# Sequence changes in a minibinder against a Sporolactobacillus DUF4258 domain-containing protein

The binder covers a surface of the Sporolactobacillus DUF4258 domain-containing protein that combines a strand open to backbone pairing, a short acidic helix with its adjoining loop, and a hydrophobic patch. All structures here are computed, and every statement about binding is a prediction drawn from a modeled interface, not a measurement.

Target sequence: MCNFNKDDFVEFMQQGFGIIIDRSLVGEESIILYKDELDDKLISKQQKSKLPDRIIVHIFSYNEKSEWLAGILCDENTNVPLVLICIKDGNQIVEKPISP

Starting binder, 78 residues: QPVREYSVRPVIEEFLAERGVSFEDLSEEQKKILYDGFRRRGLAPFSALYRSAREYSDEELREIVREAYLPVKAVESQ

The two are predicted to dock like this:
Amino acid sequence: MCNFNKDDFVEFMQQGFGIIIDRSLVGEESIILYKDELDDKLISKQQKSKLPDRIIVHIFSYNEKSEWLAGILCDENTNVPLVLICIKDGNQIVEKPISP
Amino acid sequence: QPVREYSVRPVIEEFLAERGVSFEDLSEEQKKILYDGFRRRGLAPFSALYRSAREYSDEELREIVREAYLPVKAVESQ
Repeated sequence: MCNFNKDDFVEFMQQGFGIIIDRSLVGEESIILYKDELDDKLISKQQKSKLPDRIIVHIFSYNEKSEWLAGILCDENTNVPLVLICIKDGNQIVEKPISP
Repeated sequence: QPVREYSVRPVIEEFLAERGVSFEDLSEEQKKILYDGFRRRGLAPFSALYRSAREYSDEELREIVREAYLPVKAVESQ
């Protein structure tokens, strides 16, 4: 079960990039899609090939000076987290496989 | 928070099924051409444009697939 929440996102941004996040401005959304709908620039072919055909993506956004997006890609049926990606201004800057 | 279905793949699959084509039999290049047809119209996750793209009508979505499918057939014939 995916338990990555807004507080984890705030910590991720602070520890990873030294960015202080106003938690009240963090957007949160979850969507279901097929992995082949992901633009090739958002995830490596190696990591995409390891994903199930359908995924749930939990998205955290913060749009102050830059557009920041973190996506937790999970198995649709189990909600088990598989990969974390971080996108800055439309470019992937983090790709981290998630191990239990 | 509710989890929302975002996928345009069902629209593509319905279009292909009317023509006797299975989406799973398409090459990766053919699939990319179809999805790029939607991306040019702002139907891309992880962006602000993704919210506005949800306002496309079913008719508009079907037209996007029809236009994108023309070059897909050209790749298939090679």

Binder R4 and Y6 pair through their backbones with the target strand at S30 and I32. Binder S7, V8, R9, Y35 and R39 gather around target D36 to D39, while binder F46 rests on the hydrophobic patch. Each variant is made from the running best, initially the starting design, and compared with it. All changes are in the binder.

## Variant 1: R4L and R9K

With R4L and R9K, predicted binding is much weaker. Originally, loop residue R4 pairs with the target strand, and R9 in helix 1 lies against target Y34 and forms salt bridges with D36 and D53. The variant cannot be placed reliably on the target. Lysine keeps the charge but lacks arginine's flat guanidinium group, although either change could be responsible.

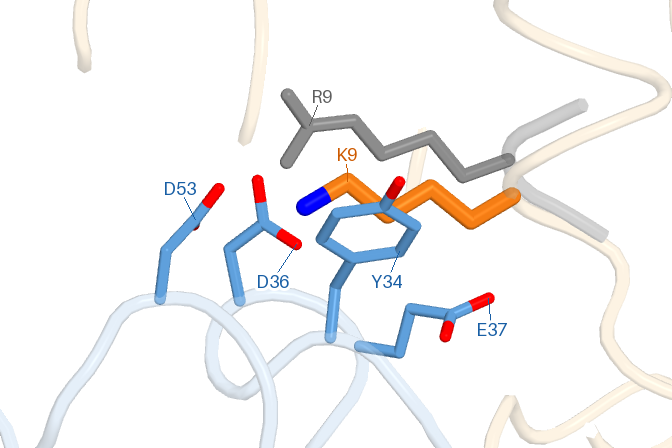
R9K laid onto the earlier pose, with the old side chain gray, the new one orange, and target Y34, D36, E37 and D53 blue. The close-ups each come from a single predicted structure, whose polar contacts are dashed; the text counts only contacts that most of the models share.

## Variant 2: E59R and A74N

E59R and A74N are predicted to be tolerated, without gain, and are not kept. Neither helix 3 position makes a lasting target contact before or after, though binder F46 adds a contact with target L69.

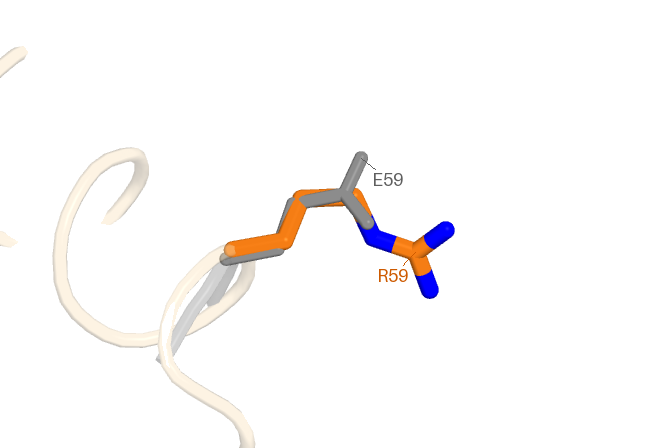
E59R, with no target residue near enough to draw.

## Variant 3: R39V

R39V lowers predicted affinity. From helix 2, the arginine hydrogen-bonds to the backbone of target E37 and L38 and lies against D39. With valine the binding geometry is uncertain, plausibly because a short nonpolar side chain cannot supply those bonds.

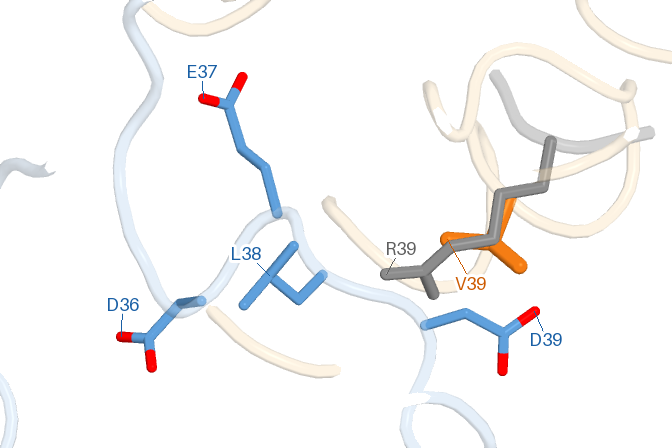
R39V with target D36, E37, L38 and D39.

## Variant 4: V3A and P45V

The predicted effect of the loop changes V3A and P45V is neutral. A3 still meets target S30 and I32 but loses I31, and position 45 remains at the margin of the interface. Binder S7 gains contact with target Y34, while binder R9 loses both salt bridges and Y35 its hydrogen bond to target D36. Those polar bonds therefore appear dispensable in this setting.

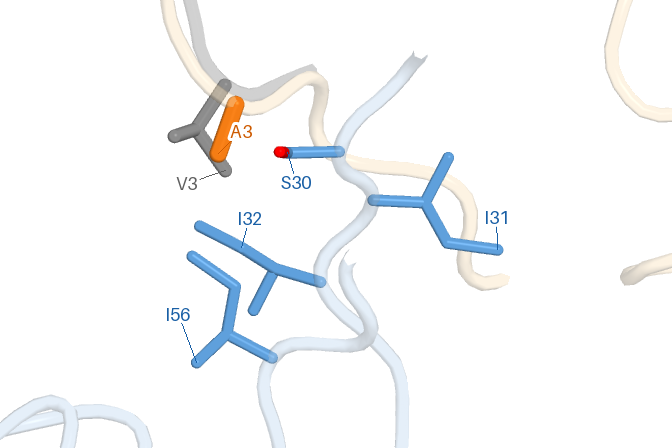
V3A with target S30, I31, I32 and I56.

## Variant 5: Q1A

Q1A leaves predicted binding about the same. Both side chains only graze target E28, suggesting that the binder's first residue contributes little.

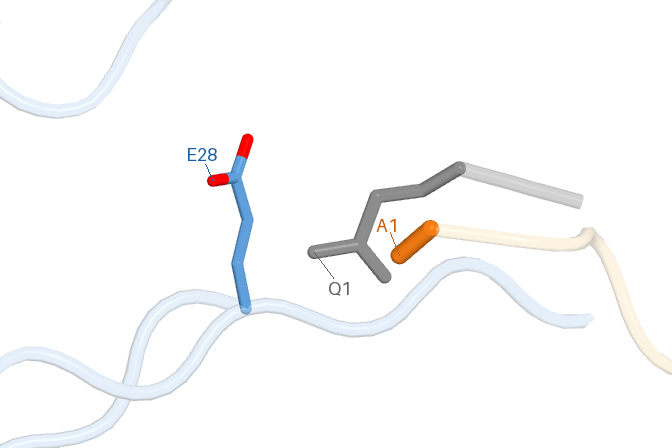
Q1A with target E28.

## Variant 6: Q1L and R9A

The variant carrying Q1L and R9A is expected to be a much weaker binder. No dependable arrangement of the complex emerges. Alanine removes the side chain that reaches target Y34, D36 and D53, and since position 1 tolerates another substitution, R9A is the likelier cause.

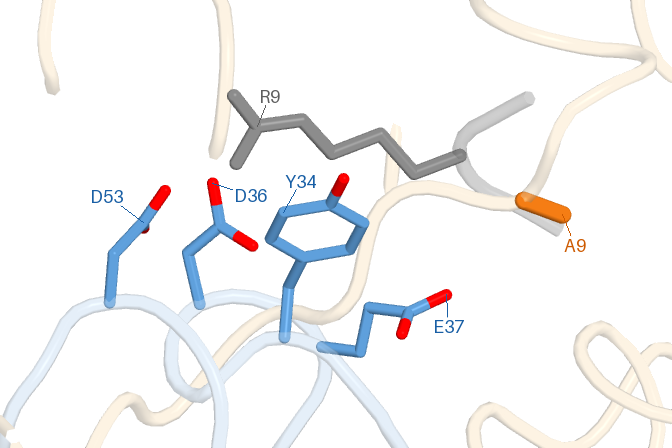
R9A laid onto the earlier pose, with target Y34, D36, E37 and D53.

## Variant 7: Y35K and S47F

Together, Y35K and S47F are predicted to be severely damaging. Y35 in helix 2 sits against target D36 and E37 and hydrogen-bonds to D36, whereas loop residue S47 only brushes target L69. The new contacts cannot be assigned with confidence. Loss of the tyrosine ring or crowding by phenylalanine could each explain the result.

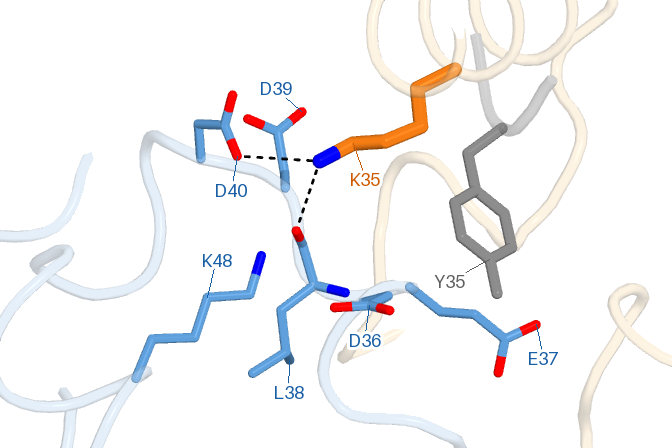
Y35K with target D36, E37, L38, D39, D40 and K48.

## Variant 8: R9E and F23M

Predicted affinity is far lower with R9E and F23M. The binder has no well-defined placement. Glutamate at position 9 would face acidic target D36 and D53, making repulsion plausible. Loop residue F23 scarcely reaches target D36, but an effect of its replacement cannot be excluded.

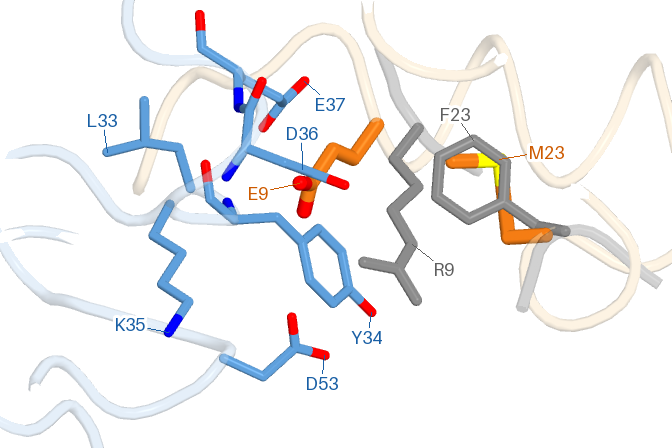
R9E and F23M laid onto the earlier pose, with target L33, Y34, K35, D36, E37 and D53.

## Variant 9: Q1N

Q1N has a neutral predicted effect. Like glutamine and alanine, asparagine at the binder's tip makes only glancing contact with target E28.

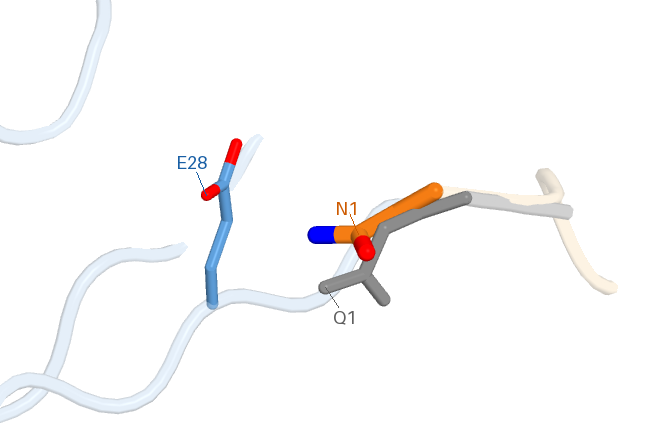
Q1N with target E28.

## Variant 10: S7N and K32F

S7N and K32F leave predicted affinity essentially unchanged. Loop position 7 gives up its hydrogen bond to target E37, and position 32 in helix 2 loses a faint contact with target D40. Binder R39 also loses its bond to the target E37 backbone. New packing of binder R9 and P10 against target E37 and Y34, respectively, may compensate.

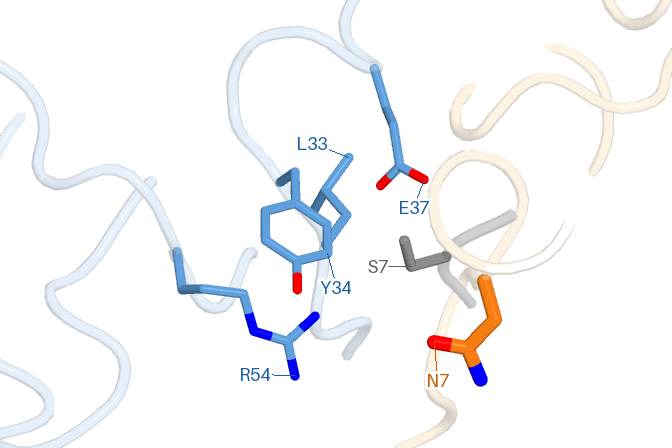
S7N with target L33, Y34, E37 and R54.

## Variant 11: R9Q and K32F

The predicted effect of R9Q with K32F is strongly negative. The modeled complex is too uncertain to show what replaces the arginine's contacts. Because K32F is tolerated alongside S7N, suspicion falls on R9Q. All the position 9 variants so far fare badly regardless of charge, suggesting that arginine's shape and packing against target Y34 matter.

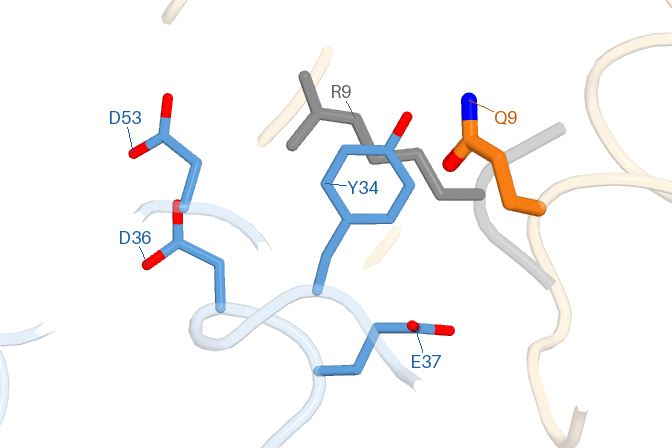
R9Q with target Y34, D36, E37 and D53.

## Variant 12: Y35I

Y35I alone makes predicted binding much weaker. The variant lacks a reliable bound position. Isoleucine, like lysine, probably cannot reproduce the broad ring surface that tyrosine lays against target D36 and E37. The starting design is still the running best.

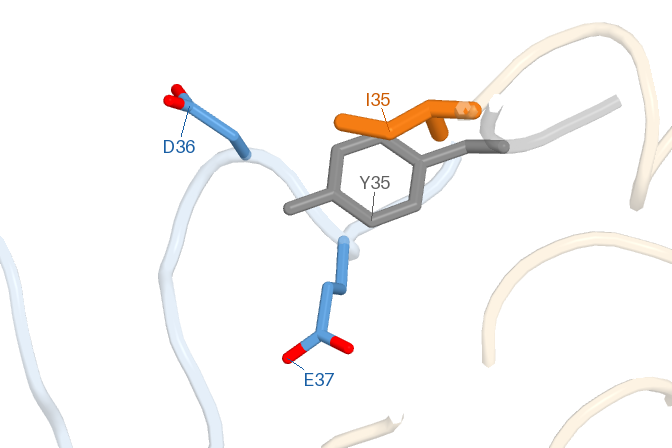
Y35I with target D36 and E37.

## Variant 13: E5D and Y6R

With E5D and Y6R, predicted binding is stronger, and both are carried forward. In the binder's N-terminal loop, the shorter D5 preserves the salt bridge with target R54. R6 keeps tyrosine's packing against target I31 and backbone bond with I32, and adds a salt bridge with E29. Binder S7, P45 and F46 gain contacts with target L33, I31 and L69, respectively. The added charge pair is a plausible explanation, but neither change is tested alone.

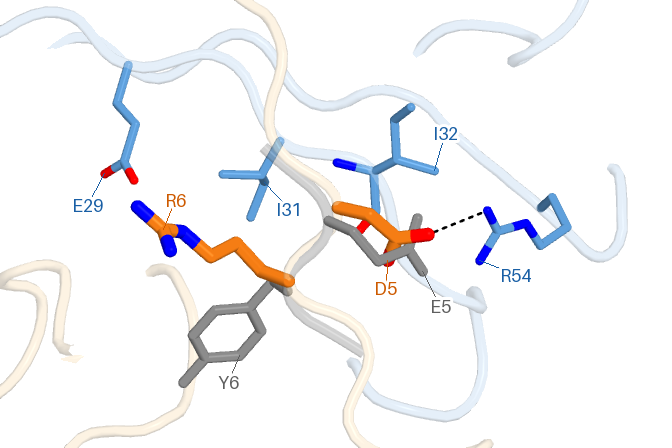
Y6R and E5D with target E29, I31, I32 and R54.

## Variant 14: V8L and L43A

The pair V8L and L43A is predicted to be advantageous and joins the running best. Position 8 in helix 1 keeps its backbone hydrogen bond to target E37, and loop position 43 has no persistent target contact in either form. Elsewhere, binder R39 gains a salt bridge with target D39, and binder A48 meets target K41 and G90, while binder F46 loses target G71 and I87. The benefit may come from a shift in how the binder sits.

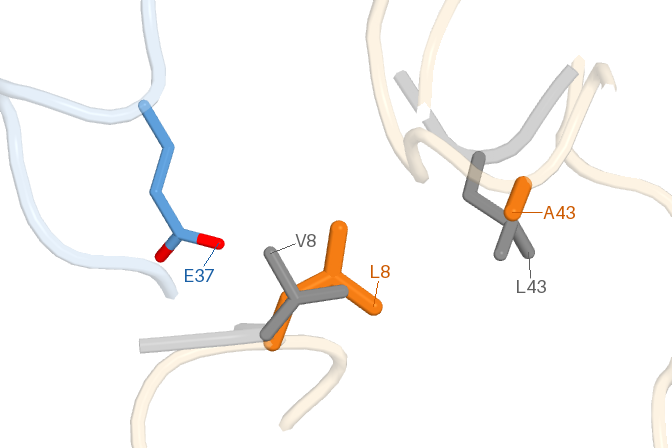
V8L and L43A with target E37.

## Variant 15: L34F

The L34F variant is expected to be a stronger binder and becomes the running best. Neither side chain at this helix 2 position consistently touches the target, so direct contacts do not explain the gain. A salt bridge appears between binder R51 and target E67, perhaps through altered packing within the binder.

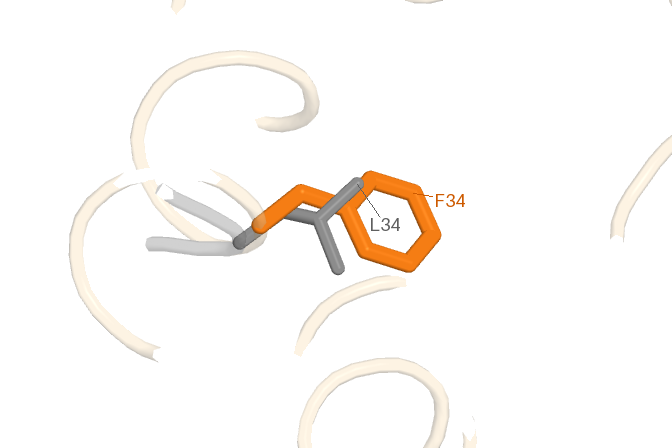
L34F, with no target residue near enough to draw.

## Variant 16: A68S

Predicted affinity is about the same with A68S, which is not kept. Neither residue at this helix 3 position steadily engages the target. Binder R51 loses its salt bridge with target E67, which cautions against crediting that bridge for the preceding gain.

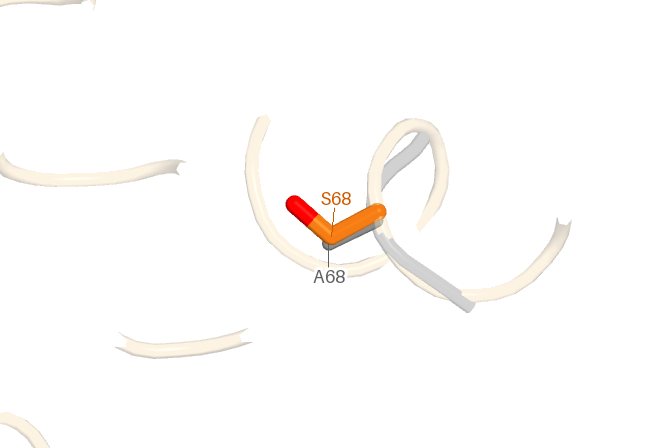
A68S, with no target residue near enough to draw.

## The design with E5D, Y6R, V8L, L34F and L43A

Variant 15 is the overall best. Its predicted binding is much stronger than that of the starting design, and its interface is modeled with confidence.

Final binder: QPVRDRSLRPVIEEFLAERGVSFEDLSEEQKKIFYDGFRRRGAAPFSALYRSAREYSDEELREIVREAYLPVKAVESQ

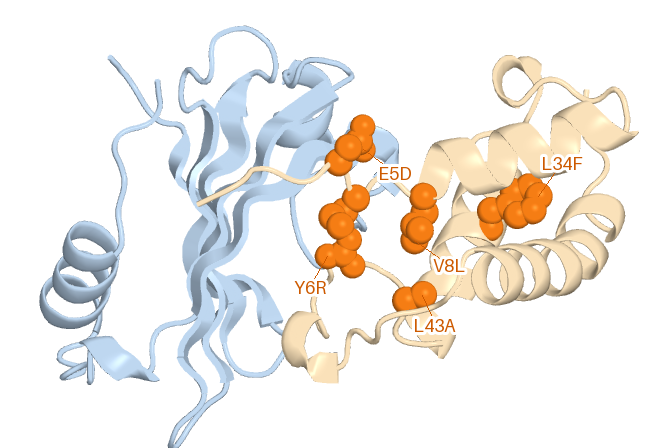
The whole final complex, with the target pale blue, the binder pale orange and side chains that differ from the start as orange spheres.

The predictions favor a binder whose backbone at positions 4, 6 and 7 pairs with the target strand at S30 and I32. Beside that strand, they favor the combination of aspartate at 5, facing target R54, and arginine at 6, facing target E29. Around the acidic helix and loop, they favor arginine at 9 and 39 and tyrosine at 35. Binder F46, never varied, supplies a large hydrophobic side chain to the patch that includes target L38, L42, I59 and I85. Binder F34, and L8 together with A43, appear to help indirectly.

The binder's first residue tolerates the single changes tried. The predictions argue against a short nonpolar residue at 39, removal of the ring at 35, and replacement of arginine at 9, probably even by lysine, although that position is only ever changed together with another.